User: Here is a 93-residue minibinder and its target, a glutaredoxin family protein from Betaproteobacteria.

Target: MTLTLLTRAYCHLCEEMRDALAPIAAAHGAAVVEVDVDADAALEARWGDLVPVLLLGDPACGVEVCHYVLDRGRAEAVLRADRLAGGAEIR

Starting design: NPAEEGLSPGERERARKLRAELAEIIPKRRKRILEKRYMSKEAADREVAWAKEKLLAPEFLNKVPRKKAIKILKLQFRLAIMKNLMRRRRANQ

Predicted structure:
């Protein structure tokens, strides 16, 4: 399971989400990939005003789990649903 | 200061002017936040401390153009406001 954390440099809220997410990802054996939105114009255009953003999966096709503040319940629900292979809706 | 090594006099003067400009913006943002009650004094002071530590540092001042630096500074306070408003809405549910 791979989660994507969209961030940017010099972002206090990004630091907070990263710190809050780390133990949850570890508990579920999920990899977290950080992507700097300022390194990709399309990502900045789509997500820049919402950073930090937690996505399930690839930045190009990923589904938003939450933004600004980590939603622990939704993050855990997404990780649990994926393990059950049921493909439960994350919305 | 090691962060100033290798800078021309003009580059040092630019950094000093930018630092002064950002340092004047920070208390104005804090004042408005408290007047509008967007967050507690303690929360506002934490955001101010972060901004001073990261955005008044030579590493930031020397690397980031003025227009972007001001945008980044203002964004930090806007995001902090949004975070606290989201937390209030959840607490009221």
């Amino acid at each position: 399971m791979t989660l994507t954390l969209l961030t940017r440099a010099y972002c206090h809220l990004c630091e907070e989400m990263r710190d809050a997410l780390a133990p949850i990802a570890a508990a579920h054996g999920a990899a977290v990939v950080e992507v700097d939105v300022d390194a990709d114009a399309a990502l900045e255009a789509r997500w820049g005003d919402l950073v930090p953003v937690l996505l399930l999966g690839d930045p190009a096709c990923g589904v938003e789990v939450c933004h600004y503040v980590l939603d622990r319940g939704r993050a855990e629900a997404v990780l649990r649903a994926d393990r059950l292979a049921g493909g439960a809706e994350i919305r | 200061n090691p962060a100033e090594e290798g800078l021309s006099p003009g580059e040092r003067e630019r950094a000093r002017k930018l630092r002064a400009e950002l340092a004047e913006i920070i208390p104005k943002r804090r004042k408005r936040i408290l007047e509008k009650r967007y967050m507690s004094k303690e929360a506002a002071d934490r955001e101010v401390a972060w901004a001073k530590e990261k955005l008044l540092a030579p590493e930031f001042l020397n690397k980031v153009p003025r227009k972007k630096a001001i945008k980044i500074l203002k964004l930090q306070f806007r995001l902090a406001i949004m975070k606290n408003l989201m937390r209030r809405r959840r607490a009221n549910q």

How does the design sit on the target?

Model: All structures and binding changes here are computed predictions for each variant, not measurements. From binder helix 3, W50 lies against target Y10, C11, H12 and E15, while E47 hydrogen bonds to target H12 near the like charge of E16. Binder L55 and F60 also touch target Y10.

From binder helix 5, Q76 hydrogen bonds to the target backbone at Y10 and H12. Binder L79, M82 and M86 gather around target Y68, and K83 rests on target L13 and V69 while forming a salt bridge with E16.

User: Each round changes the best design so far. What does the first replacement, W50N, do?

Model: W50N is predicted to weaken binding greatly. The binder's tryptophan spreads across target Y10, C11, H12 and E15 and hydrogen bonds to E15, whereas the variant cannot be placed reliably on the target. Asparagine can form hydrogen bonds too, but probably lacks the reach and broad surface this patch needs. W50 stays.

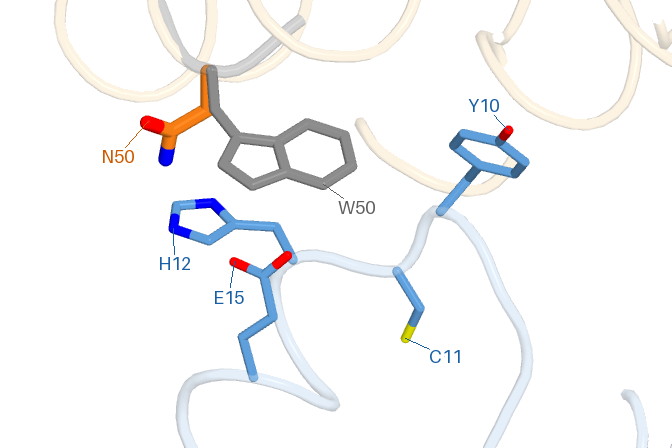
W50N laid onto the earlier design's pose, with the old side chain in gray, the new one in orange and target Y10, C11, H12 and E15 in blue. Each close-up shows one of several predicted models, with close polar atoms joined by dashes; the discussion ignores those that don't recur across predictions.

User: What about L79F in helix 5?

Model: Predicted binding is much weaker. Binder L79 leans on target Y68, and with phenylalanine no dependable arrangement of the complex emerges. Both side chains are hydrophobic, so the larger, rigid ring may simply crowd this spot. The leucine is retained.

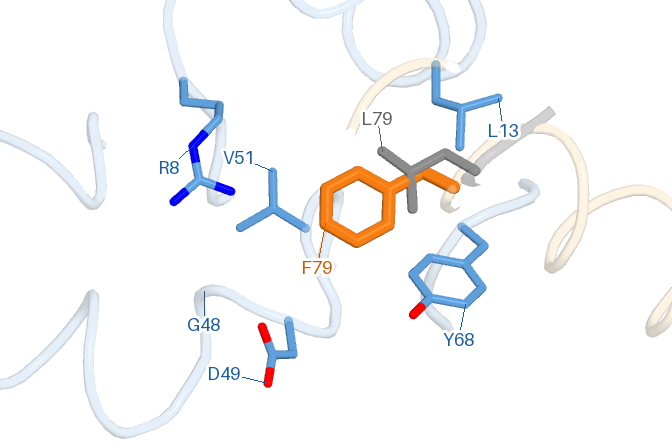
L79F among target residues including L13, D49, V51 and Y68.

User: How does K83M fare?

Model: It is also predicted to weaken binding sharply, so K83 remains. The lysine lays its carbon chain against target L13 and V69 and pairs its charge with E16. Methionine offers a similar chain without the charge. Losing that charge might matter in this design, though the variant's placement is too uncertain to tell.

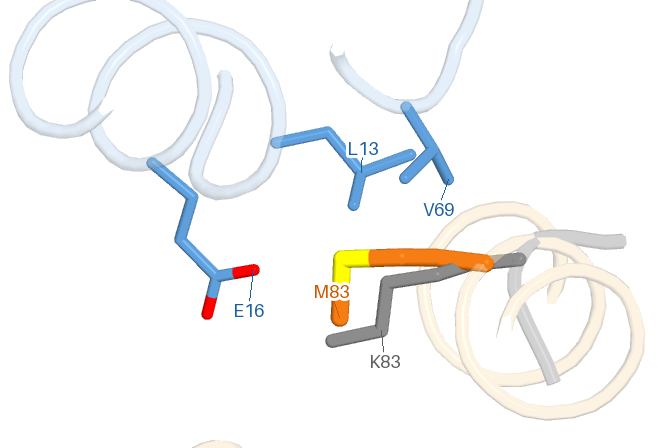
K83M beside target L13, E16 and V69.

User: And F60L in helix 4?

Model: A large loss of binding is predicted. Binder F60 sits against target Y10, and the leucine variant has no convincing docked position. A smaller, nonaromatic side chain plausibly covers the tyrosine less well. The starting design is still the best so far.

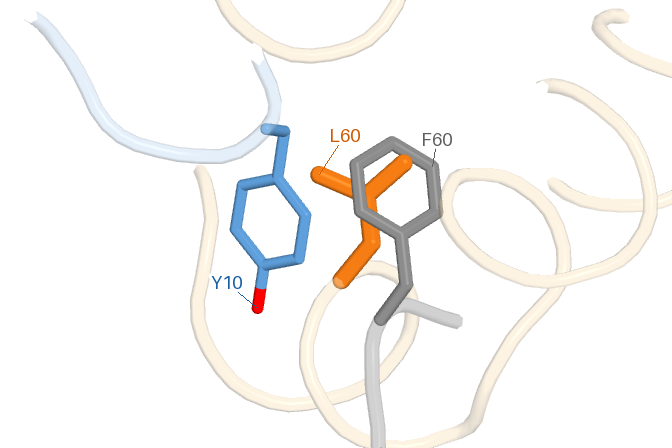
F60L next to target Y10.

User: What happens with M82N in helix 5?

Model: M82N is predicted to strengthen binding greatly. Methionine only rests against target Y68, while asparagine keeps that contact and adds a hydrogen bond to it. A short amide seems to suit a tyrosine, which offers polar groups as well as a ring.

Contacts shift elsewhere too. Binder L75 meets target R8, binder R78 forms a salt bridge with target D49, and binder K83 reaches target Y68. In exchange, Q76 loses its backbone bond to target Y10, L79 its contact with target Y68, and K83 its salt bridge with target E16. The gain may reflect this whole adjustment. M82N is carried forward.

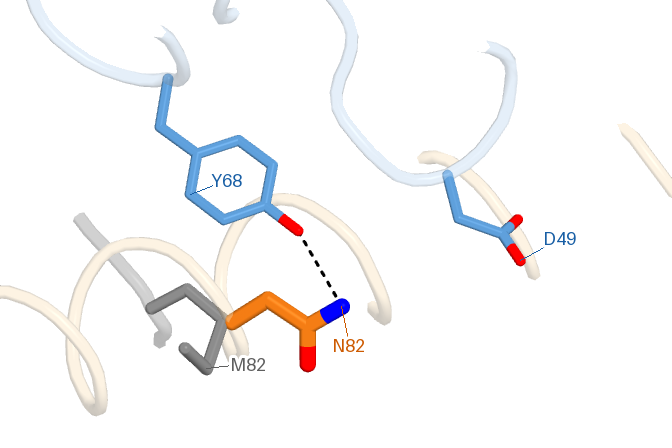
M82N with target D49 and Y68.

User: With M82N in place, what does L55P do?

Model: It weakens predicted binding severely and is dropped. Binder L55 touches target Y10, but with proline the complex is no longer modelled with confidence. Proline lacks the backbone NH that a helix uses for hydrogen bonding, so it may distort helix 3 as well as remove the leucine's contact.

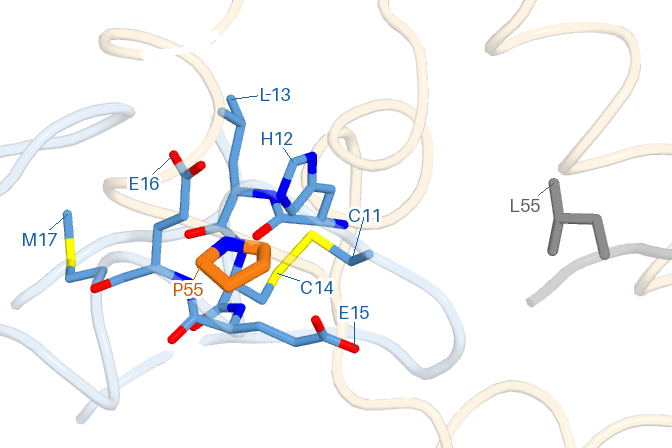
L55P laid onto the earlier design's pose, with target residues C11 through M17.

User: What about F60Y?

Model: F60Y is predicted to weaken binding by a wide margin. It keeps the ring that meets target Y10 and adds only a hydroxyl, yet no trustworthy pose results. Together with F60L, this suggests a site that fits phenylalanine closely, accepting neither a smaller branched shape nor a polar extension. F60 stays.

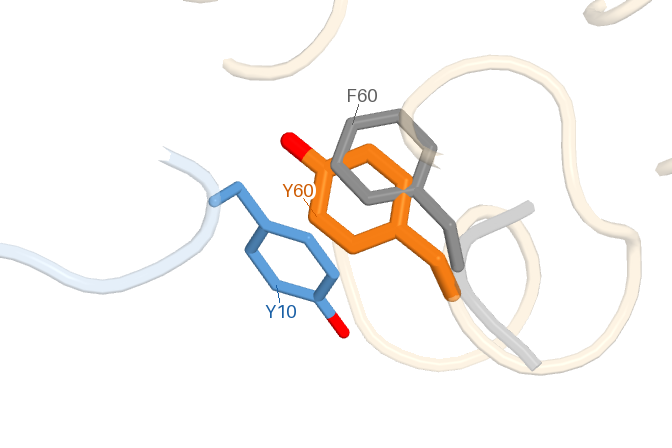
F60Y superimposed on the earlier design's pose, beside target Y10.

User: How does K54Y in helix 3 compare?

Model: Binding is expected to be far weaker, so K54 is kept. The lysine only grazes target E15, and the tyrosine variant cannot be positioned reliably. Such a faint contact does not explain so large a loss, although a bulky ring could be hard to accommodate here.

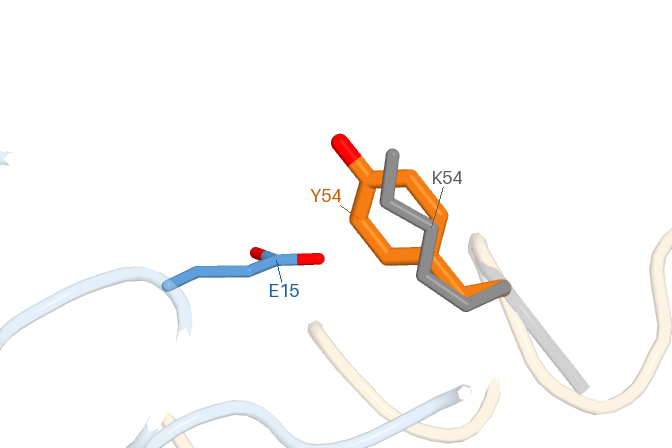
K54Y laid onto the earlier design's pose, near target E15.

User: What does Q76N do?

Model: This replacement is predicted to strengthen binding substantially. In the best design so far, binder Q76 touches target H12 and hydrogen bonds to its backbone. N76 bonds to the backbone of both Y10 and H12. The same amide on a chain one carbon shorter probably fits this stretch more neatly, with less flexibility to lose. The best design so far becomes M82N/Q76N.

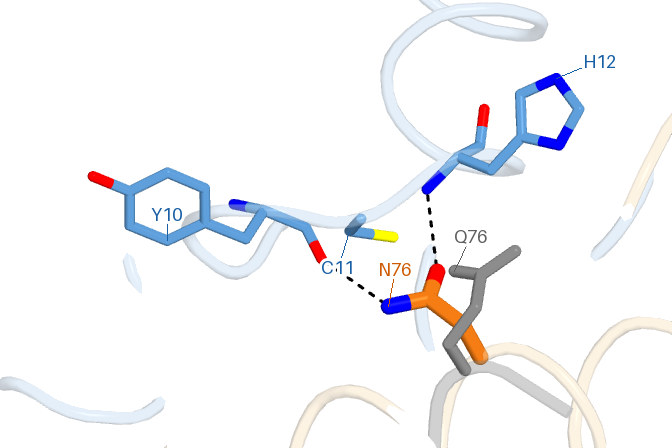
Q76N with target Y10, C11 and H12.

User: And R78K?

Model: Predicted binding is about the same. Binder R78 forms a salt bridge with target D49, and lysine preserves it. The positive charge appears to serve equally well on either side chain. With no clear gain, R78 remains.

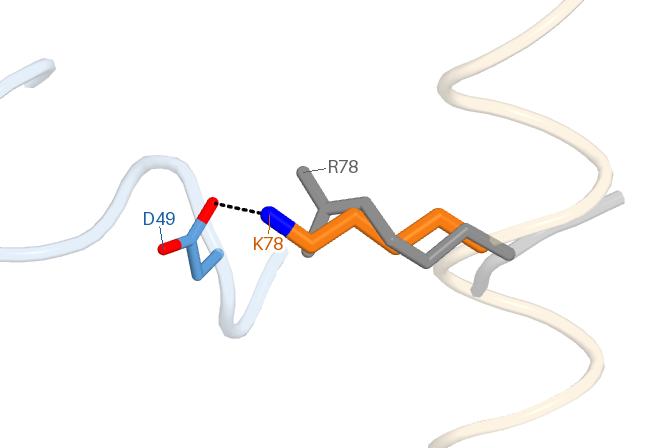
R78K beside target D49.

User: What comes of R87L in helix 5?

Model: R87L is predicted to strengthen binding. Both arginine and leucine only brush target V69, so the contacts do not account for the gain. A nonpolar side chain may be a better neighbour for that valine, but this is conjecture. The best design so far is now M82N/Q76N/R87L.

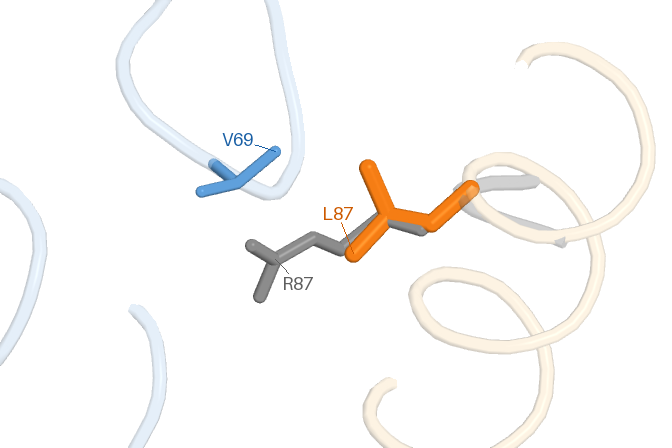
R87L near target V69.

User: How about L75E?

Model: It leaves predicted binding essentially unchanged. Binder L75 lies against target R8. Glutamate might seem a natural partner for that arginine, but it ends up near the negative charge of target D49, and binder N82 loses its hydrogen bond to target Y68. These changes carry no evident cost, which suggests that this bond alone does not explain the benefit of M82N. L75 is kept.

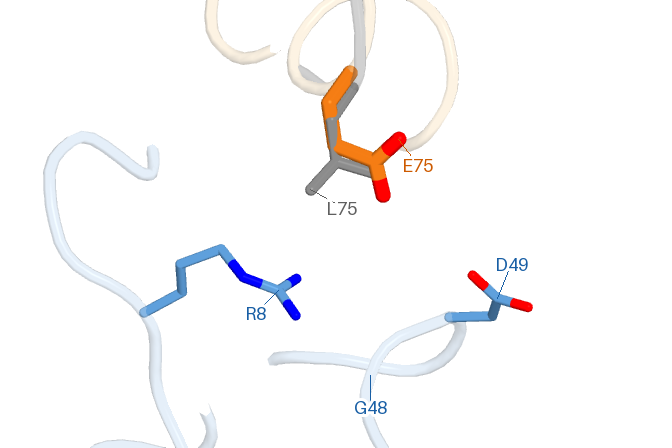
L75E with target R8, G48 and D49.

User: What does L79S do?

Model: No real change in binding is predicted. In the current design, binder L79 touches target L13 and Y68, and serine keeps only the L13 contact. The position seems to tolerate a smaller side chain better than a larger one, although L79F is a change to the starting design, which limits the comparison. L79 stays.

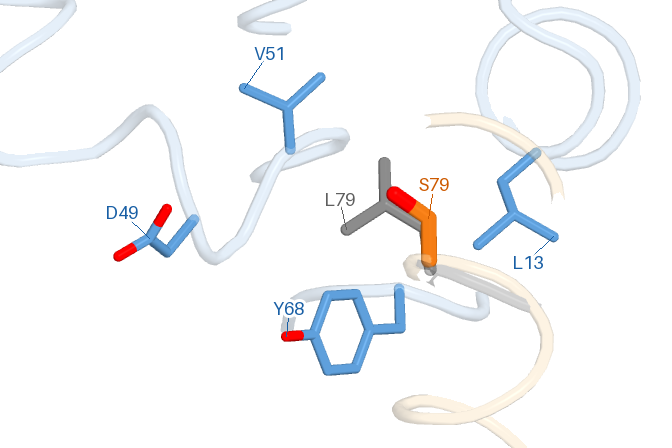
L79S among target L13, D49, V51 and Y68.

User: And K54N?

Model: Binding is predicted to hold steady. Asparagine, like lysine, makes only glancing contact with target E15. The positive charge therefore looks dispensable, and the loss with K54Y more likely comes from adding tyrosine than from removing lysine. K54N is not carried forward.

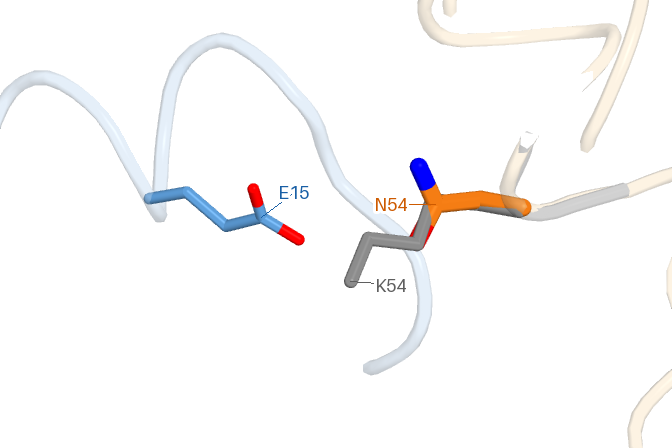
K54N near target E15.

User: What about K52Q in helix 3?

Model: K52Q has little effect on predicted binding. Neither lysine nor glutamine makes a consistent contact with the target, and both suit a helix, which probably explains the neutral result. The binder keeps K52.

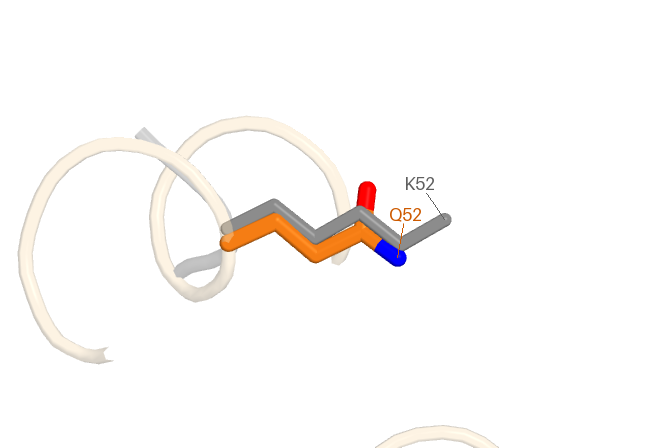
K52Q, with no target residue close enough to be drawn.

User: How does L75V fare?

Model: The predicted binding again stays level. Binder L75 rests against target R8, which the shorter valine scarcely reaches. Along with L75E, this implies that the leucine's contact contributes little. The replacement is not adopted.

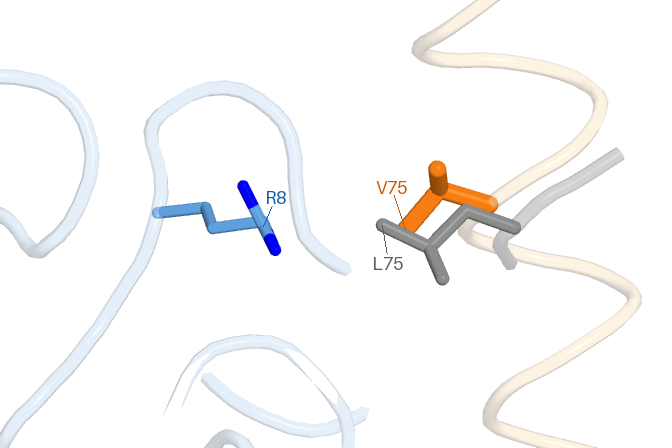
L75V beside target R8.

User: Which design is best overall, and what does this target want from a binder?

Model: The best is M82N/Q76N/R87L, which has a confidently modelled interface and is predicted to bind far more strongly than the start.

Final design: NPAEEGLSPGERERARKLRAELAEIIPKRRKRILEKRYMSKEAADREVAWAKEKLLAPEFLNKVPRKKAIKILKLNFRLAINKNLMLRRRANQ

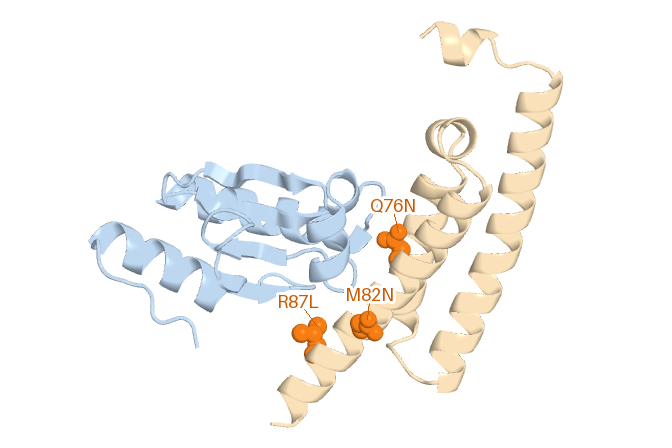
The whole final complex, with the target in pale blue, the binder in pale orange and the M82N/Q76N/R87L side chains as orange spheres.

The predictions favor a binder that covers two target patches. At target Y10 through E15, they favor closely fitted hydrophobic side chains: a broad tryptophan at binder position 50, leucine at 55 and phenylalanine at 60. Beside these, a short amide at 76 bonds to the target backbone. Binder E47 and I72 also contact this patch, but no replacement tests them.

At target L13, Y68 and V69, they favor asparagine at binder position 82, leucine over arginine at 87 and, judging from the starting design, lysine at 83. Binder M86 adds an untested contact with target Y68. Either arginine or lysine at 78 can pair with target D49, and binder positions 52 and 75 tolerate the replacements tried.

The predictions argue against shrinking W50, putting proline at 55, swapping F60 even for leucine or tyrosine, and exchanging K83 for methionine. They also disfavor the aromatic rings tried at 54 and 79, where small polar side chains are accepted.